# Minibinder design against glutathione-specific gamma-glutamylcyclotransferase

The target is glutathione-specific gamma-glutamylcyclotransferase.

Target sequence: MDEFWVFGYGSLMWRPGFDFIDASHARLFGYHRALCVKSHVHRGTPERPGLVLGLDRGGSCRGIAFSVAGEKTDQVLDYLRSRELVTHVYKERRVPIELRSGRRVHAVAYVVDRAHVQYAGDLSSGEAASIVRGAVGQSGPNEDYVINTVNHLRQMQISDHWLEQVARQIADPEGGMGGSDDGAGAPDVSSR

Starting binder: DKEILLVMIEIYLIQIKDMFKELRIKMEAAKGDGEEQKKIFKDFLKDLIKYTKDFLKDFFEVAQ

Modelled complex:
Amino acid sequence: MDEFWVFGYGSLMWRPGFDFIDASHARLFGYHRALCVKSHVHRGTPERPGLVLGLDRGGSCRGIAFSVAGEKTDQVLDYLRSRELVTHVYKERRVPIELRSGRRVHAVAYVVDRAHVQYAGDLSSGEAASIVRGAVGQSGPNEDYVINTVNHLRQMQISDHWLEQVARQIADPEGGMGGSDDGAGAPDVSSR
Amino acid sequence: DKEILLVMIEIYLIQIKDMFKELRIKMEAAKGDGEEQKKIFKDFLKDLIKYTKDFLKDFFEVAQ
Repeated sequence: MDEFWVFGYGSLMWRPGFDFIDASHARLFGYHRALCVKSHVHRGTPERPGLVLGLDRGGSCRGIAFSVAGEKTDQVLDYLRSRELVTHVYKERRVPIELRSGRRVHAVAYVVDRAHVQYAGDLSSGEAASIVRGAVGQSGPNEDYVINTVNHLRQMQISDHWLEQVARQIADPEGGMGGSDDGAGAPDVSSR
Repeated sequence: DKEILLVMIEIYLIQIKDMFKELRIKMEAAKGDGEEQKKIFKDFLKDLIKYTKDFLKDFFEVAQ
């Protein structure tokens, strides 16, 4: 039996929605977490879109990996596809990860398709903050999504300096580094 | 570990394949607009060079 692993970088970390054997902090290679996906329903509107998380190519990403029983593979993949592949802004990939133990495995992750119309580009923290500020959707203000995500990451002992920078710049867009509160994480597009 | 370097190469190749797919899609969408197609190709080359440089930096840092 080969292990089946799922990598979460956003809401999957605190709301996986499937049964798992074990969970571990992990580092995903080849992609980084970013506010790189336009939100037209939950955190913005078509007229004034917000931003939600995606895994963009390049770098690496710290998150949580879940091991799943091999006989549950099809069931869990079906669940993840229904959750993640709604607009097809994400693609399913098997990617290498390193577990906290130092062990290396391949995991399923959902990465952004840069060719999709919802891809927002390789934004600076200031550009992302400008878009997030004032965007509101059916699930509430985009600012709350960002602040809540930073808070969840911090609670899980995961540093994301870029996202914390965005949160600070939302609170103080002209002063550069300003104070921002620690928010609780909000789900990404897939969790809606 | 030496297996991590091979995995990094695998990911690089997957990403390069994705970049070419993205180019094909954008070029098709800009069919009939030669100036836009020139811009798309120029941007693709810049992205390819940057990604390759970043990959090599990471690869050799791990290899040490």

All structures and binding effects here are computed predictions, not measurements.

## Round 1

Problem: Would Asp18→Tyr, in the binder's first helix, count as an affinity-maturing mutation?

Solution: No, it erodes predicted affinity, and the starting design remains the running best. Asp18 forms salt bridges with target Lys91 and Arg93, whereas the variant cannot be placed reliably on the target. A bulky, neutral ring probably suits this basic patch less well than a carboxylate.

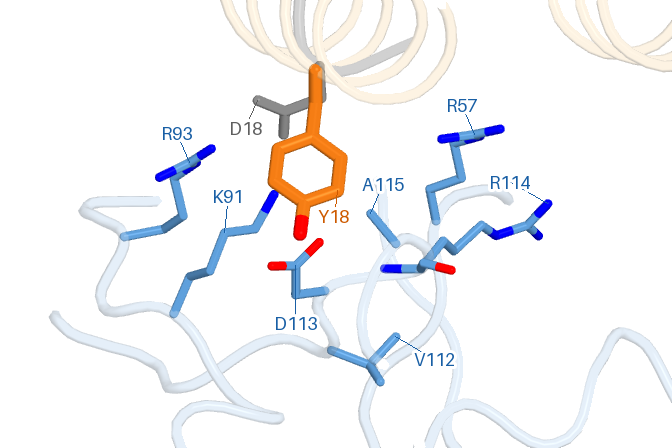
Asp18→Tyr overlaid on the earlier pose, with the old side chain gray, the new one orange, and target residues including Lys91 and Arg93 blue. In every panel, a dashed line is a polar contact in that particular model; a bond that most other predictions lack is treated as absent in the text.

## Round 2

Problem: A colleague thinks Ile14→Glu/Gln15→Glu/Glu22→Arg, all in the first helix, binds more poorly than the running best. Do the predictions agree?

Solution: Yes, predicted binding is weaker, so the mutations are dropped. In the running best, Ile14 grazes target Arg93, Gln15 hydrogen-bonds to target Tyr31 and the Gly30 backbone, and Glu22 pairs with target Arg57. The variant has no dependable binding mode. Reversing the charge beside Arg57 is a plausible cause, but the three effects cannot be separated.

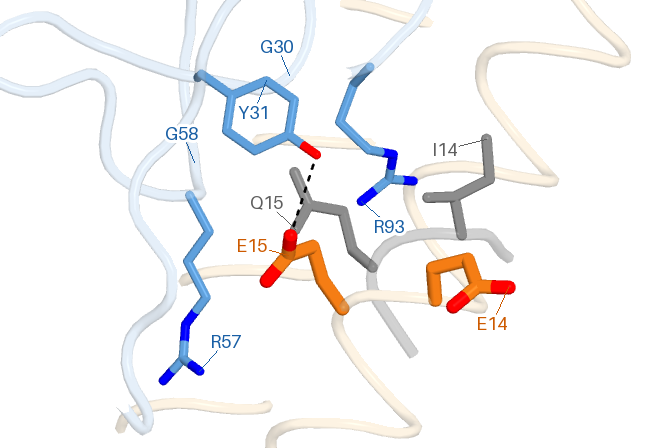
Ile14→Glu/Gln15→Glu with target Gly30, Tyr31, Arg57 and Arg93.

## Round 3

Problem: Does Asp1→Tyr, in the binder's N-terminal loop, disrupt association with the target?

Solution: No, predicted association is about the same, and Asp1 stays. Its salt bridge with target Arg104 gives way to a glancing contact. Elsewhere, binder Ile4 gains packing against target Val105 and His106, and binder Val7 against target Val95, while Asp18 loses both salt bridges. These changes may offset one another.

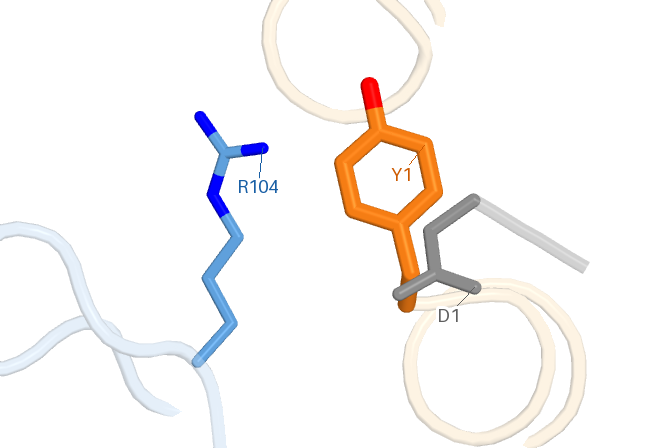
Asp1→Tyr beside target Arg104.

## Round 4

Problem: Is the Glu35→Lys/Lys38→Glu/Tyr51→Asn version, altered in the second helix, a better binder than the running best?

Solution: Yes, it is predicted to be far better and becomes the running best. Binder positions 35 and 38 make no lasting target contact before or after. Tyr51 rests against target Gly58, whereas Asn51 only brushes Arg57 and Gly58. The binder shifts, and Asp18 loses its bridges to target Lys91 and Arg93. Removing the large ring may let the helices settle more favorably, though no single mutation can take the credit.

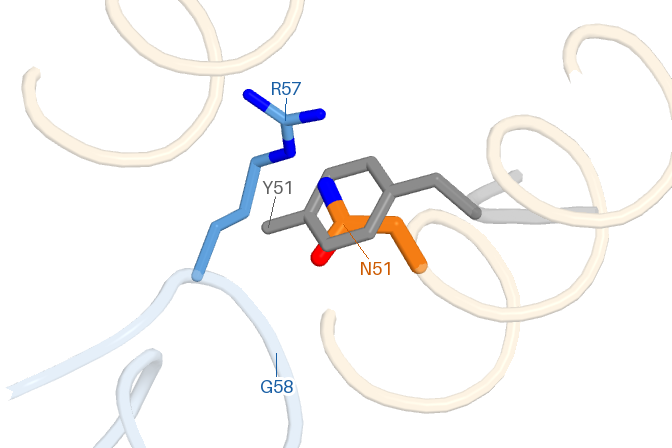
Tyr51→Asn beside target Arg57 and Gly58.

## Round 5

Problem: Rank Asp18→Arg against the running best: which binds the target more strongly?

Solution: The running best does, by a wide predicted margin, and is retained. Asp18 now only skims target Arg57 and Lys91, yet arginine here leaves no credible docked arrangement. A long, positive side chain is probably repelled by these basic neighbors.

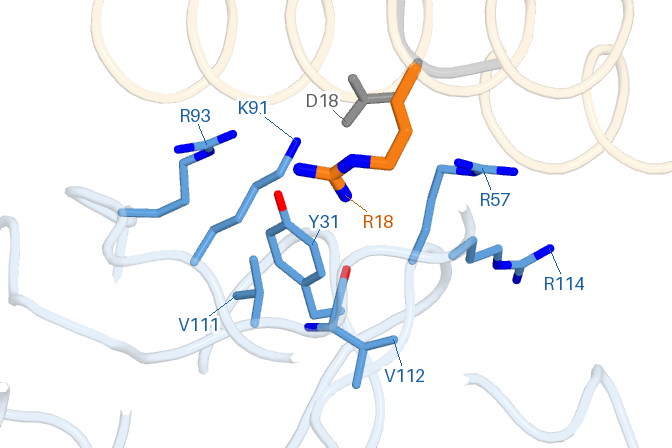
Asp18→Arg overlaid on the earlier pose near target Arg57, Lys91 and Arg93.

## Round 6

Problem: Does the first-helix variant Glu3→Asp/Gln15→Met/Glu22→Phe lose or gain affinity relative to the running best?

Solution: It loses a great deal of predicted affinity and is set aside. Beforehand, Glu3 hydrogen-bonds to target His106, Gln15 hydrogen-bonds to the target's Gly30 backbone, and Glu22 bridges to target Arg57. The variant's placement is uncertain. Methionine lacks the amide, phenylalanine lacks the charge and aspartate has less reach, so any of them could contribute.

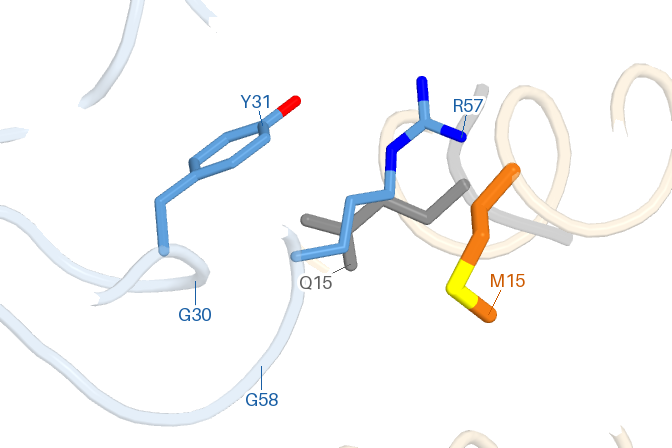
Gln15→Met with target Gly30, Tyr31, Arg57 and Gly58.

## Round 7

Problem: Would Asp18→Glu count as an affinity-maturing mutation?

Solution: Yes, it improves predicted affinity and joins the running best. Where aspartate hardly reaches target Arg57 and Lys91, glutamate forms salt bridges with Arg57 and Arg93. The extra methylene seems to bring the charge within range. The binder also shifts, so its Glu61 pairs with target Arg27 while approaching the like-charged target Glu98.

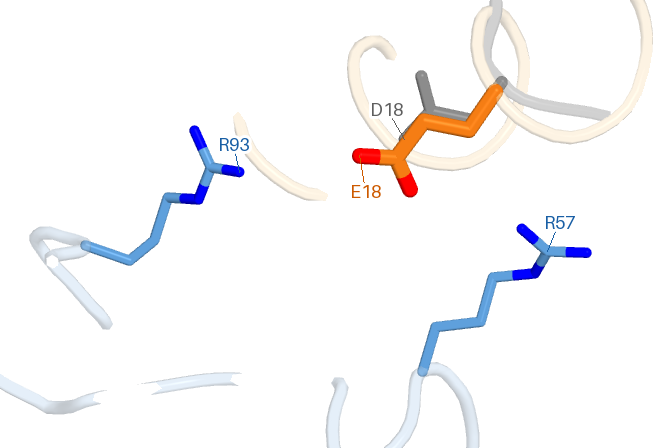
Asp18→Glu with target Arg57 and Arg93, the old binder overlaid on the new pose.

## Round 8

Problem: A colleague thinks Val7→Ser, in the first helix, binds more poorly than the running best. Do the predictions agree?

Solution: No, it is predicted to bind more strongly and is carried forward. Valine lies against target Val95 and Pro96; serine keeps the Pro96 contact and both touches and hydrogen-bonds to target His106. Binder Ile4 gains contact with Pro96, and Ile11 trades target Arg93 for Val95 and Pro96. The new hydrogen bond and packing apparently outweigh the loss of salt bridges from binder Glu10 and Glu18 to target Arg94 and Arg93, respectively.

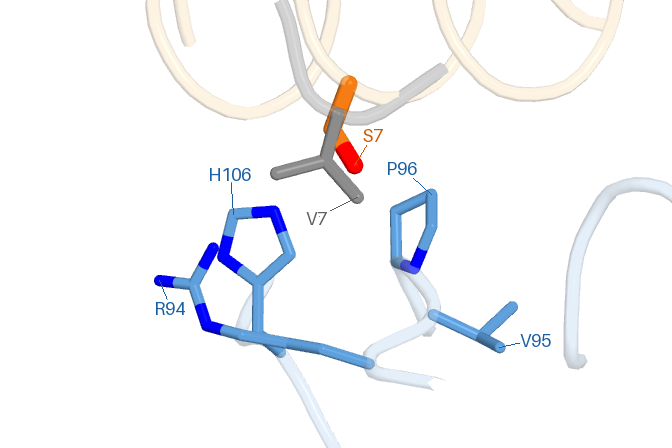
Val7→Ser with target Val95, Pro96 and His106.

## Round 9

Problem: Does Ile4→Leu/Met8→Tyr/Glu18→Ile, along the first helix, disrupt association with the target?

Solution: Yes, predicted association is severely disrupted, and the running best stands. Ile4 nestles against target Pro96, Arg104, Val105 and His106, Met8 against target Phe29 and Pro96, and Glu18 now pairs with target Arg57 and Lys91. No trustworthy complex emerges for the variant. Altered packing, the lost charge or both could be responsible.

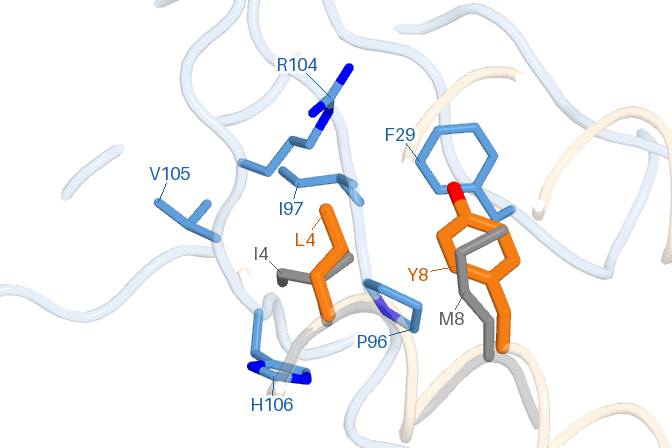
Ile4→Leu/Met8→Tyr overlaid on the earlier pose near target Phe29, Pro96, Arg104 and His106.

## Round 10

Problem: Is the Glu18→Tyr version a better binder than the running best?

Solution: No, it is predicted to be much poorer, so Glu18 stays. Tyrosine cannot replace the salt bridges to target Arg57 and Lys91, and the variant has no well-defined placement. Together with rounds 1 and 5, this suggests that the patch prefers an acid to a large neutral or positive side chain.

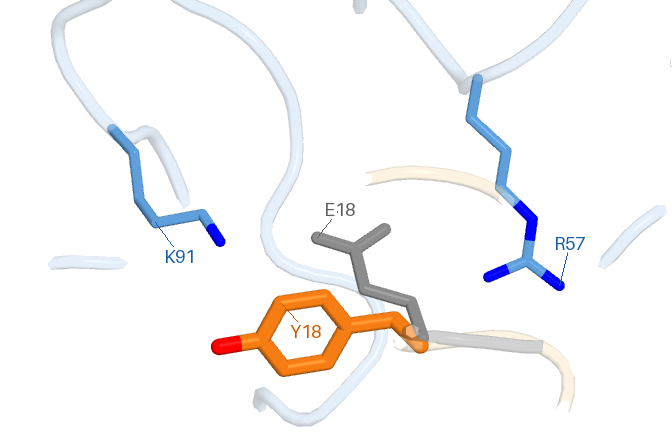
Glu18→Tyr overlaid on the earlier pose beside target Arg57 and Lys91.

## Round 11

Problem: Rank Gln15→Leu/Glu22→Gln/Asp58→Glu against the running best: which binds more strongly?

Solution: The running best is predicted to bind far more strongly and is kept. Leucine cannot make Gln15's hydrogen bond to target Gly30, and glutamine cannot make Glu22's salt bridge to target Arg57. On the second helix, Asp58 pairs with target Arg27 and leans on Phe29, a fit that a longer acid might disturb. With no reliable structure for the variant, the blame cannot be apportioned.

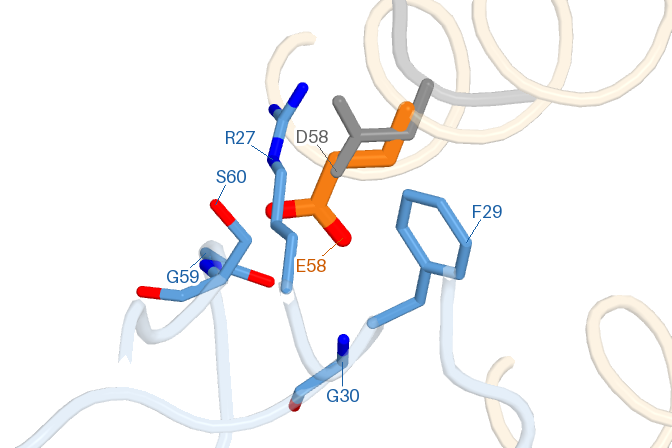
Asp58→Glu overlaid on the earlier pose near target Arg27 and Phe29.

## Round 12

Problem: Does the Gln15→Ile variant lose or gain affinity relative to the running best?

Solution: Predicted affinity drops sharply, and Gln15 is retained. Glutamine hydrogen-bonds to the target's Gly30 backbone and lies along Arg57; the isoleucine variant finds no convincing fit. This mutation isolates position 15 and suggests that a branched hydrocarbon cannot stand in for an amide that satisfies a backbone polar group.

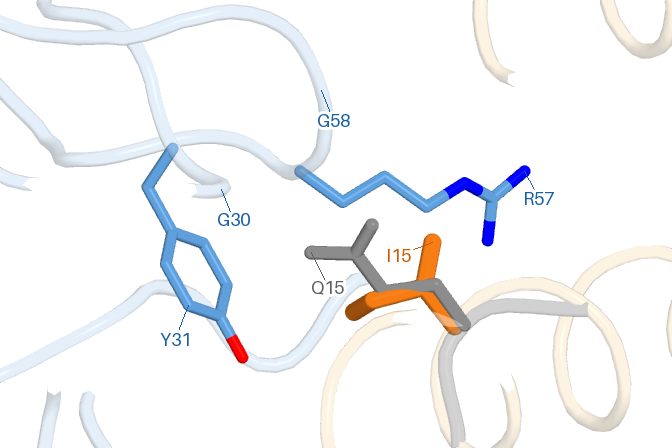
Gln15→Ile overlaid on the earlier pose near target Gly30, Tyr31 and Arg57.

## Round 13

Problem: Would Ile11→Val, in the first helix, count as an affinity-maturing mutation?

Solution: No, predicted affinity stays flat, and Ile11 remains. Isoleucine contacts target Tyr31, Val95 and Pro96, while the shorter valine keeps only Tyr31. The extra reach evidently adds little here.

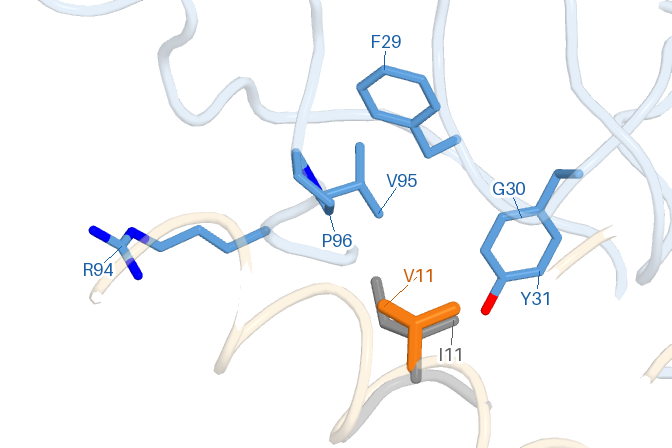
Ile11→Val with target Tyr31, Val95 and Pro96.

## Round 14

Problem: A colleague thinks Glu22→Trp binds more poorly than the running best. Do the predictions agree?

Solution: Yes, predicted binding is far weaker, so Glu22 is kept. It forms a salt bridge with target Arg57, whereas the tryptophan variant cannot be positioned with confidence. The missing charge, the bulky indole or both probably account for the decline.

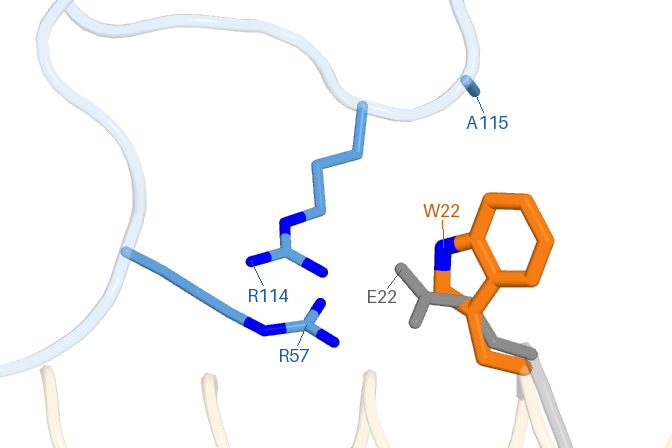
Glu22→Trp overlaid on the earlier pose near target Arg57, Arg114 and Ala115.

## Round 15

Problem: Does Met19→Ile, in the first helix, disrupt association with the target?

Solution: No, predicted association is essentially unaffected, and the running best keeps Met19. Both side chains rest against target Arg57, suggesting that either nonpolar shape serves. Binder Asp47 gains a salt bridge with Arg57 and no longer sits near the like-charged target Asp122. The contacts do not explain why this brings no benefit.

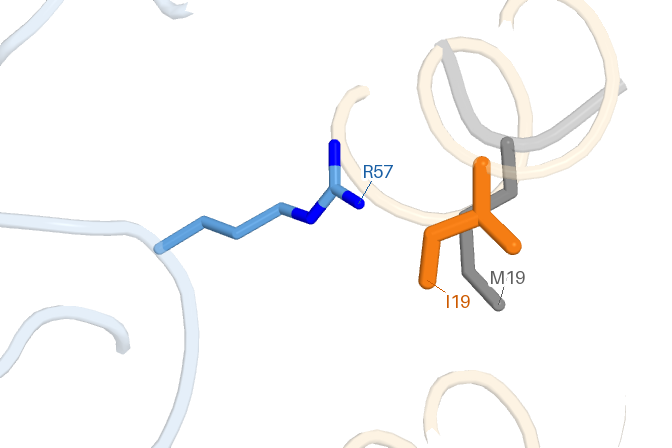
Met19→Ile beside target Arg57.

## Round 16

Problem: Is the Val62→Gln version, altered near the end of the second helix, a better binder than the running best?

Solution: No, it is predicted to be far poorer and is not adopted. Val62 sits against target Phe29 and Arg104, and its backbone hydrogen-bonds to Arg104. The variant's binding mode is unresolved. A longer, polar side chain may spoil that packing and pull the backbone out of position.

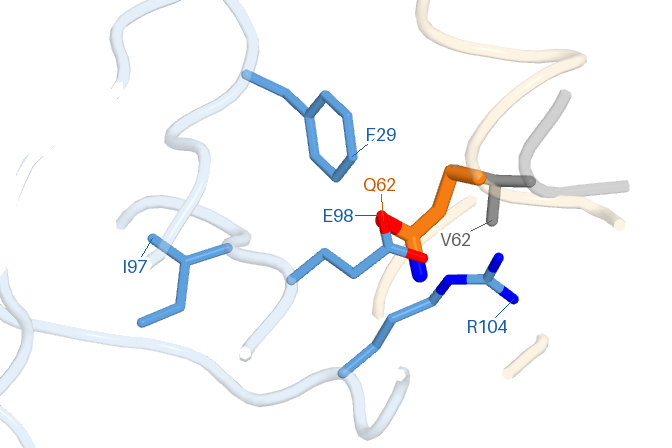
Val62→Gln overlaid on the earlier pose near target Phe29 and Arg104.

## What this target wants from a binder

The overall best design comes from round 8. It carries Val7→Ser/Asp18→Glu/Glu35→Lys/Lys38→Glu/Tyr51→Asn, has a confidently modelled interface and is predicted to bind far better than the start.

Final binder: DKEILLSMIEIYLIQIKEMFKELRIKMEAAKGDGKEQEKIFKDFLKDLIKNTKDFLKDFFEVAQ

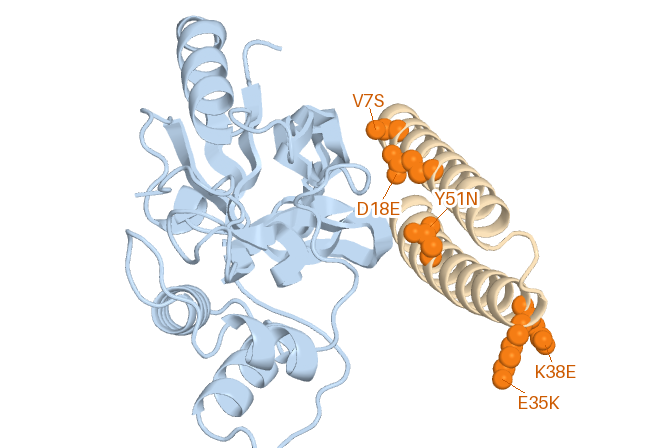
The whole final complex, with the target pale blue, the binder pale orange and the side chains that differ from the start as orange spheres.

The predictions favor acids facing the target's basic residues: binder Glu18 toward Arg57 and Lys91, and Glu22 toward Arg57. Glutamate outperforms aspartate at position 18. Binder Asp58 and Glu61 also pair with target Arg27, although neither is tested alone. Hydrogen bonding appears valuable at Gln15, which reaches the target's Gly30 backbone, and at the small Ser7, which reaches target His106.

Nonpolar packing around target Phe29 and Pro96 comes from binder Ile4, Met8, Ile11 and Val62, with the clearest evidence of importance at Val62. Positions 11 and 19 tolerate the similar hydrophobic residues tried, and position 1 tolerates tyrosine. The smaller Asn51 is favored over tyrosine, but is tested only alongside the charge swaps at 35 and 38.

The predictions argue against tyrosine or arginine at binder position 18, tryptophan at 22, a hydrophobic replacement for Gln15, and glutamine in place of Val62.